Scientist: This site on the DUF433 domain-containing protein mixes exposed hydrophobic side chains with charged groups, so a binder has to cover the former without leaving the latter buried and unpaired.

The target is: MKNKNPIWEDRIVTDPLILAGKPTIKGTRISVELIMELLDGGRSEADIIRRYSHITLKDIQACREYAATGVKLSNVTWADIDAIMDGKR

The starting 88-residue minibinder is: SMEEKKKYVKKMIDVLEKEAEKLPEKERKELKKIFKDLKKVLDDPEILESIDKLYARVAKLEDDPDSPEAPFKKFKNIILKVLEFLAN

Here is the predicted structure of the unmutated complex.
């Protein structure tokens, strides 16, 4: 039977007062976009939890499932920003 | 640490200010206001609330609809990413 309660339902929130309503992990300012960029950049889930010790593996999985619904990510990445900074003498 | 993040962000603001000098006057003037306010965030004792307020204000800014490249949007998105970095 189909599951109608995706794992992100209780873990990903949009609050207009937090990051202008971007999807974030409940109780934090950690956006789905941030988590997905770290994962796409090759960081392991363990590394992410080490840096953000107040989130869990279920929170990260919730970000993955939320992103699969078609959440649009910024067209600027940290790699873009780092390239700008590295061009400075 | 938060002090290391602030130091890096100060360097980013300096670089972004130089890059913004290439923009038309309207966009450059608006970004100058934002960079000033971003510097104030770094010194605000209630930094998380200050981040949220500036984030919401910057997120509402729109490009000139007559601009084919939308150069303001790139700077806007960088500034939003910087604010999220400071918050985390």
């Amino acid at each position: 039977m189909k599951n109608k309660n995706p794992i992100w339902e209780d873990r990903i929130v949009t609050d207009p007062l937090i990051l202008a309503g971007k999807p974030t992990i409940k109780g934090t300012r950690i956006s789905v976009e941030l988590i997905m960029e770290l994962l796409d950049g090759g960081r392991s889930e363990a590394d992410i939890i080490r840096r953000y010790s107040h989130i869990t593996l279920k929170d990260i999985q919730a970000c993955r499932e939320y992103a699969a619904t078609g959440v649009k990510l910024s067209n600027v990445t940290w790699a873009d920003i780092d390239a700008i900074m590295d061009g400075k003498r | 640490s938060m002090e290391e993040k602030k130091k890096y962000v100060k360097k980013m603001i300096d670089v972004l200010e130089k890059e913004a000098e290439k923009l038309p006057e309207k966009e450059r003037k608006e970004l100058k206001k934002i960079f000033k306010d971003l510097k104030k965030v770094l010194d605000d004792p209630e930094i998380l609330e200050s981040i949220d307020k500036l984030y919401a204000r910057v997120a509402k800014l729109e490009d000139d609809p007559d601009s084919p490249e939308a150069p303001f949007k790139k700077f806007k998105n960088i500034i939003l990413k910087v604010l999220e970095f400071l918050a985390n």

Colleague: Every structure and binding effect here is a computed guess, presumably reasonable, rather than a measurement. Each variant is compared with the parent sequence, the best binder so far.

Scientist: Binder Y8 hydrogen-bonds to target D82 and rests on M85, while binder D52 forms a salt bridge with target R29. Is Y8I/D52F likely to gain or lose affinity?

Colleague: Likely to lose a great deal, with no reliable binding pose. Neither replacement can keep the polar bond, and either loss could be responsible.

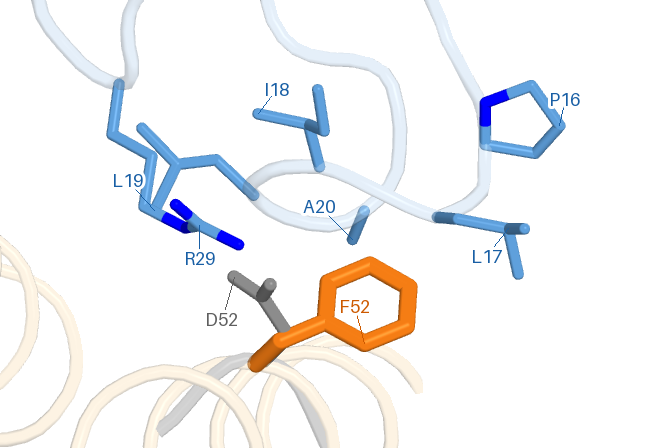
D52F is overlaid on the parent pose near target L19 and R29, with the old side chain gray, the new orange and target residues blue. Here and below, any dashes link polar atoms that lie close in one sampled model; the description keeps to bonds found in a majority of the models.

Scientist: In helix 4, binder K81 pairs with target E33 and E37 and lies against W78. Binder E84 bonds to target K22 and S31. Is K81W/E84D a help, a hindrance, or neither?

Colleague: A major predicted hindrance, leaving the binder's placement uncertain. Tryptophan removes the positive charge, and the shorter aspartate may fall short of its partners.

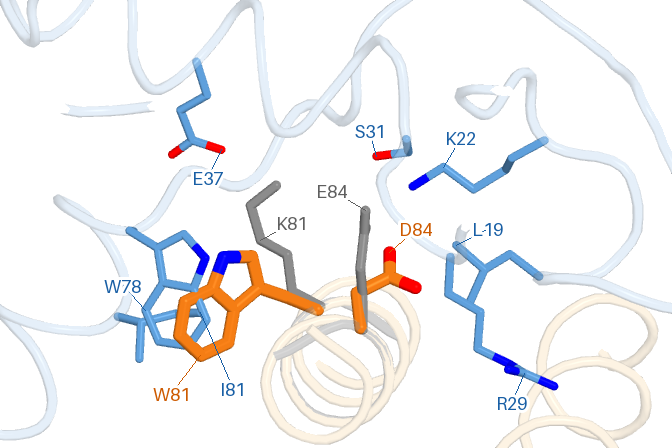
K81W/E84D is overlaid on the parent pose near target K22, S31, E37 and W78.

Scientist: Binder E19 has no steady contact, while binder N88 touches target I30 and bonds to the R29 backbone. Is E19R/N88H a tighter or looser binder?

Colleague: Tighter, as modelled, and it becomes the parent sequence. R19 reaches target I84 and the R89 backbone, and H88 nestles against target I30, L34 and Y52. Either could supply the gain.

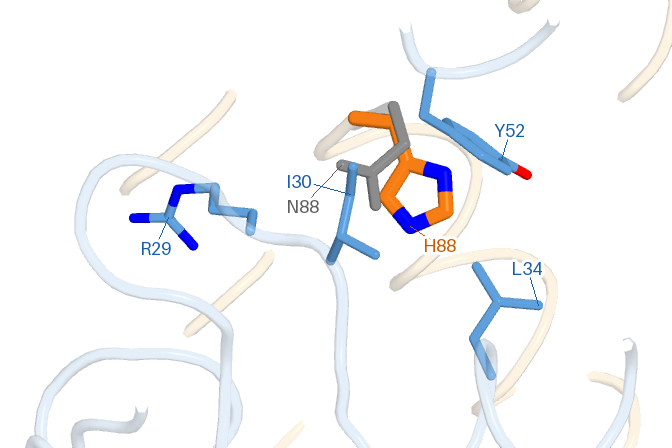
N88H is shown with target R29, I30, L34 and Y52.

Scientist: Binder V15 touches target M85. Binder Y55, in helix 3, covers target L19 and A20 and hydrogen-bonds to K22. Is V15A/Y55M a weaker or stronger partner?

Colleague: Much weaker, the prediction suggests, with no settled pose. Alanine offers less hydrophobic surface and methionine lacks the ring and hydroxyl, so both may contribute.

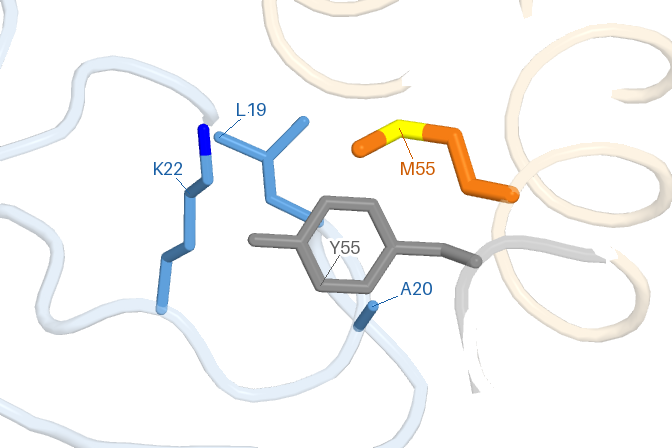
Y55M is shown with target L19, A20 and K22.

Scientist: Binder R19 contacts target I84 and R89. Binder E84 bonds to target K22 and S31 but sits near the like-charged E33. Would R19A/E84I gain or lose affinity?

Colleague: It is expected to lose heavily, and no dependable pose emerges. Any relief from repulsion is presumably outweighed by giving up polar bonds.

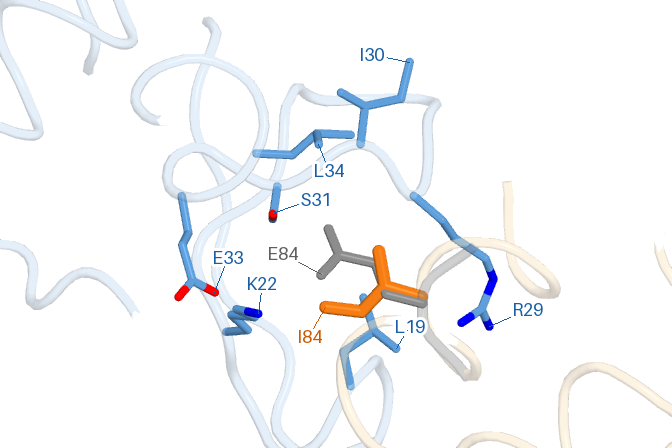
E84I is overlaid on the parent pose near target K22, S31 and E33.

Scientist: Binder M12 lies against target W78, I81 and M85, and binder H88 against target I30, L34 and Y52. What is your verdict on M12Y/H88Y?

Colleague: A large hindrance, by prediction. Y12 keeps the same neighbours, but Y88 loses target I30, and binder Y8 leaves target M85. The bigger rings may crowd the interface.

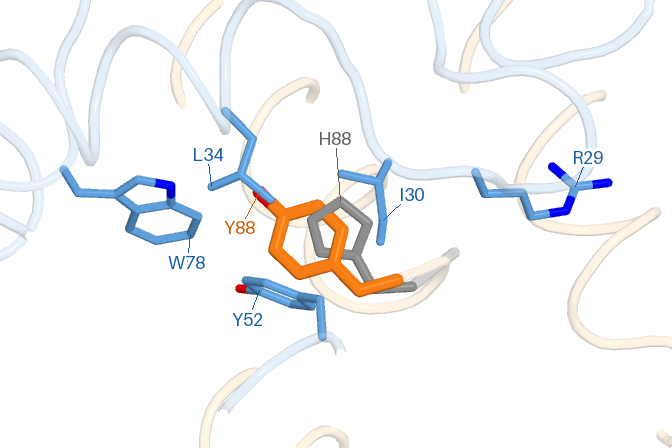
H88Y is shown with target I30, L34 and Y52.

Scientist: R19K/I78L alters the binder arginine touching target I84 and R89, and the isoleucine touching target I81. Tighter or looser?

Colleague: Looser, as computed. Yet K19 keeps the arginine's partners and L78 adds target V76 and I84, so the contacts don't explain the decline.

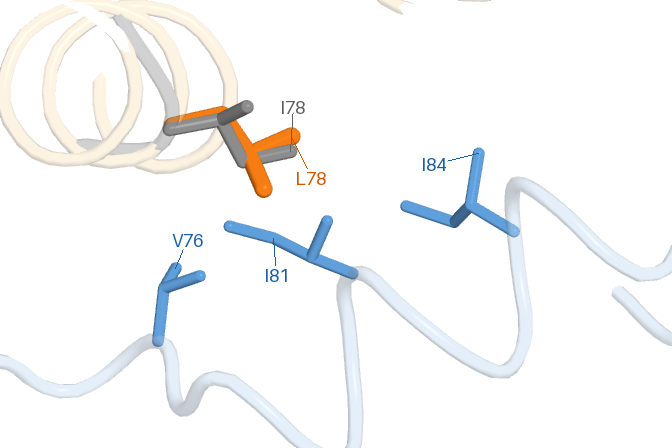
I78L is shown with target V76, I81 and I84.

Scientist: Binder L48 leans on target R29, and binder K73 grazes target N75. Is L48P/K73Y weaker or stronger?

Colleague: Far weaker in the prediction. Y73 bonds to target N75 as binder N77 lets go, and P48 hardly reaches target R29. Proline, lacking a backbone NH, may also distort helix 3.

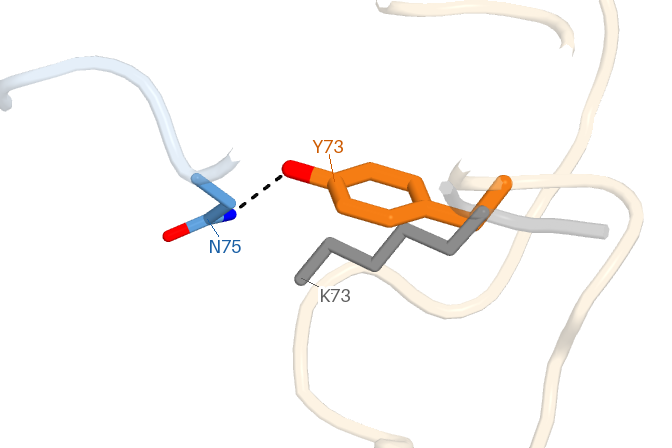
K73Y is shown with target N75.

Scientist: Binder P68, in a loop, skims target N75, and binder A87 meets target R29. Is P68E/A87L likely to gain or lose affinity?

Colleague: A loss is predicted. Both positions keep their neighbours, but binder L48 leaves target R29, and binder D52 and N77 lose hydrogen bonds. The bulkier leucine or a more flexible loop might shift the fit.

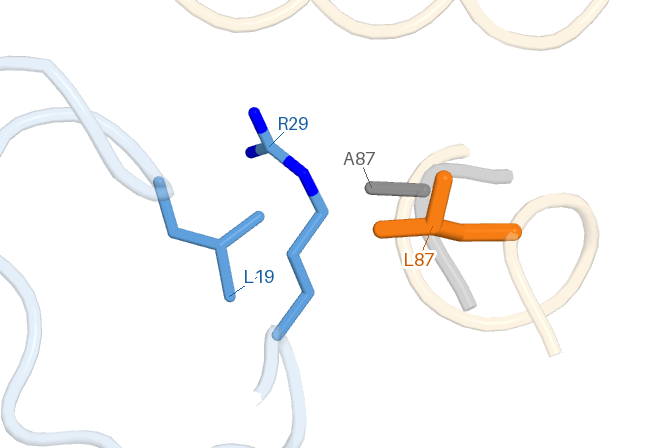
A87L is shown with target L19 and R29.

Scientist: Binder I51 has no steady target contact, while binder F85 sits against target W78. Does I51T/F85M help or hinder?

Colleague: It greatly hinders modelled binding. The new methionine still meets target W78, but binder M12 no longer does. An aromatic ring may suit the tryptophan better, or threonine may destabilize helix 3.

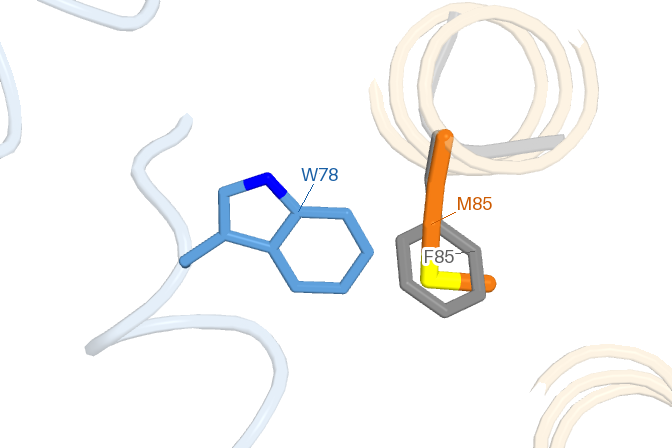
F85M is shown with target W78.

Scientist: Binder L48 touches target R29, binder N77 bonds to target N75, and binder V82 brushes target W78. Is L48M/N77T/V82L tighter or looser?

Colleague: Neither; predicted affinity roughly matches the parent sequence, which stays. M48 and L82 preserve their contacts, while T77 still touches target V76 but drops the N75 bond, suggesting that bond is dispensable here.

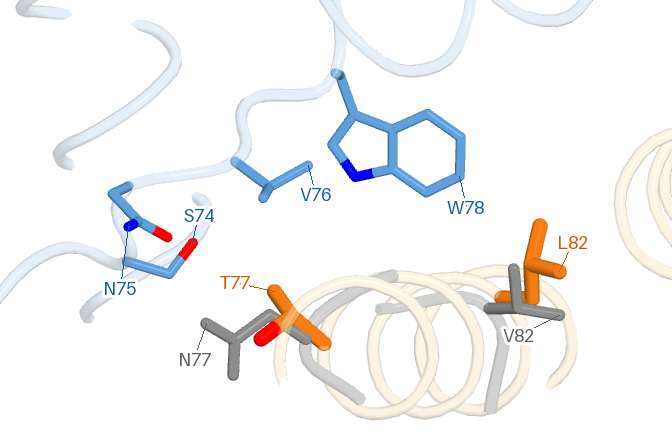
N77T/V82L is shown with target N75, V76 and W78.

Scientist: Binder K11 rests on target M85, and binder K73 only just reaches target N75. Is K11L/K73S a weaker or stronger partner?

Colleague: Stronger, it appears from the prediction, and this becomes the parent sequence. Both new side chains make only glancing contact. The backbone of binder P68 gains a hydrogen bond to target N75, so the benefit may be indirect.

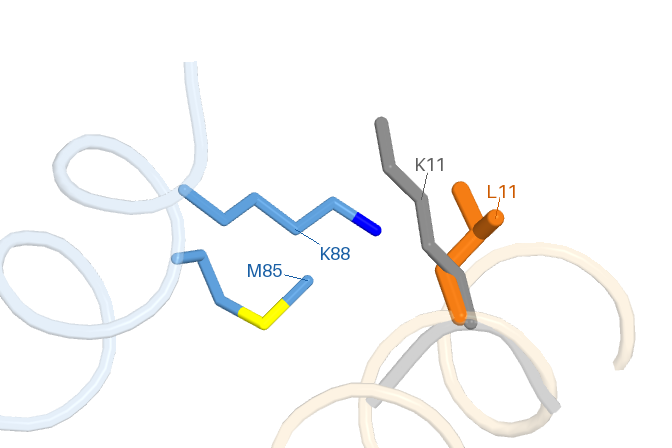
K11L is shown with target M85 and K88.

Scientist: Binder Y8 lies on target M85, and binder A56 grazes target A20. Would Y8F/A56S gain or lose affinity?

Colleague: A steep loss is expected, with no trustworthy pose. The tyrosine hydroxyl may matter, though its earlier bond to target D82 is not evident in this parent sequence. Serine could also weaken helix 3.

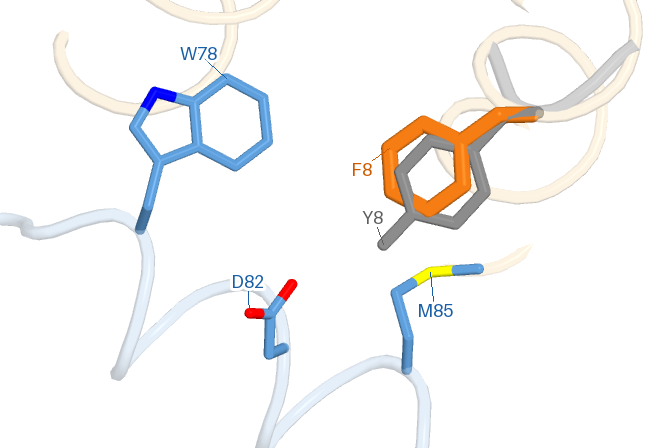
Y8F is overlaid on the parent pose near target W78, D82 and M85.

Scientist: Binder D52 pairs with target R29, binder K74 touches target V76, and binder K81 pairs with target E37. Your verdict on D52Q/K74R/K81Y?

Colleague: A severe predicted hindrance, with the pose unresolved. Removing the salt bridges is a plausible cause, though the replacements cannot be separated.

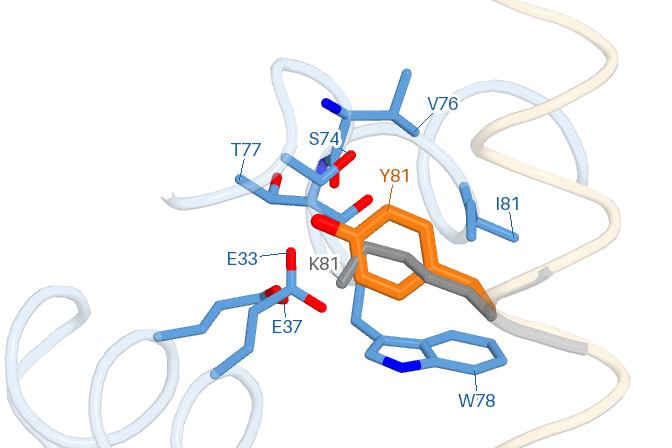
K81Y is overlaid on the parent pose near target E33, E37 and W78.

Scientist: Binder L11 skims target M85, binder D52 bonds to target R29 and the L19 backbone, and binder H88 touches target I30. Is L11R/D52E/H88N tighter or looser?

Colleague: Tighter, as modelled, making it the parent sequence. R11 lies against target M85, E52 keeps both polar bonds and now packs against target L19, and N88 regains the target R29 backbone. Binder E84 gains target L34 but loses its K22 salt bridge. Longer reach at 11 or 52 may help, but no replacement is isolated.

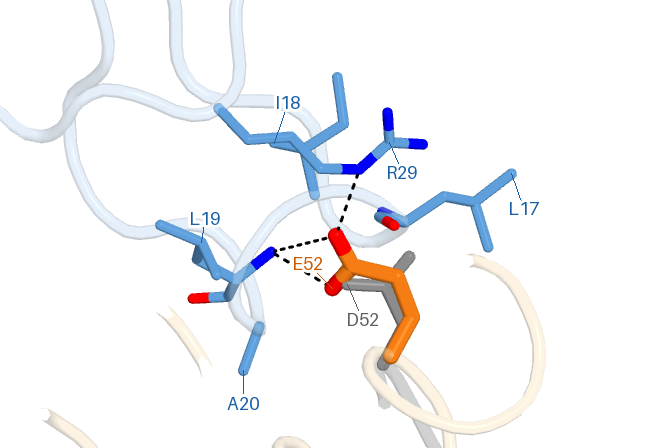
D52E is shown with target I18, L19 and R29.

Scientist: Binder R11 contacts target M85, and binder R19 contacts target I84 and the R89 backbone. Is R11I/R19D weaker or stronger?

Colleague: Much weaker by prediction, without a credible pose. Aspartate is short and cannot donate arginine's hydrogen bond, which may explain it, though isoleucine could contribute.

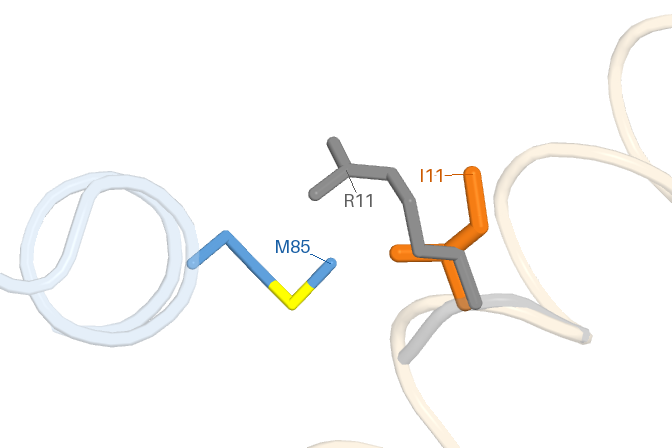
R11I is overlaid on the parent pose near target M85.

Scientist: Which design comes out best?

Colleague: The one carrying K11R/E19R/D52E/K73S, predicted to bind far better than the start: SMEEKKKYVKRMIDVLEKRAEKLPEKERKELKKIFKDLKKVLDDPEILESIEKLYARVAKLEDDPDSPEAPFSKFKNIILKVLEFLAN

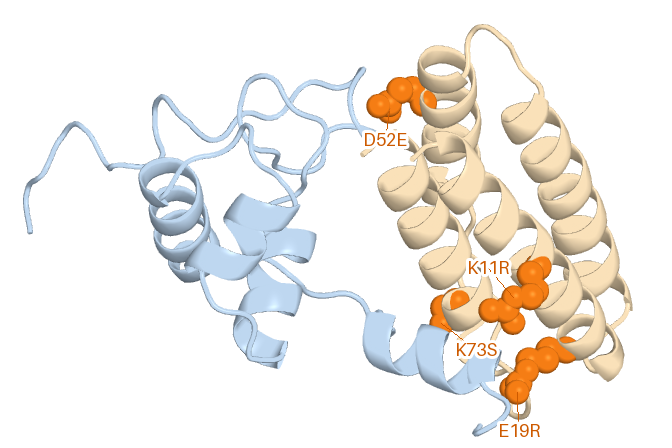
The final complex shows the target in pale blue and the binder in pale orange, with side chains changed from the start as orange spheres.

Scientist: So what does this target want from a binder?

Colleague: The predictions favor hydrophobic cover over target W78, I81 and M85, supplied by binder Y8, M12, V15, I78 and F85. Beside that patch, they favor a long, positively charged hydrogen-bond donor at binder position 19.

They also favor matched polar partners: binder K81 at target E37, binder E84 at target S31, binder Y55 at target K22, and an acid at binder position 52 facing target R29. Binder position 88 accepts asparagine or histidine, and positions 11 and 77 allow some variation.

They argue against removing the charges at binder positions 19, 52, 81 and 84, replacing the interface aromatics, adding bulk at 12, 87 or 88, or putting proline in helix 3. Because the replacements come in groups, each of these preferences remains an inference.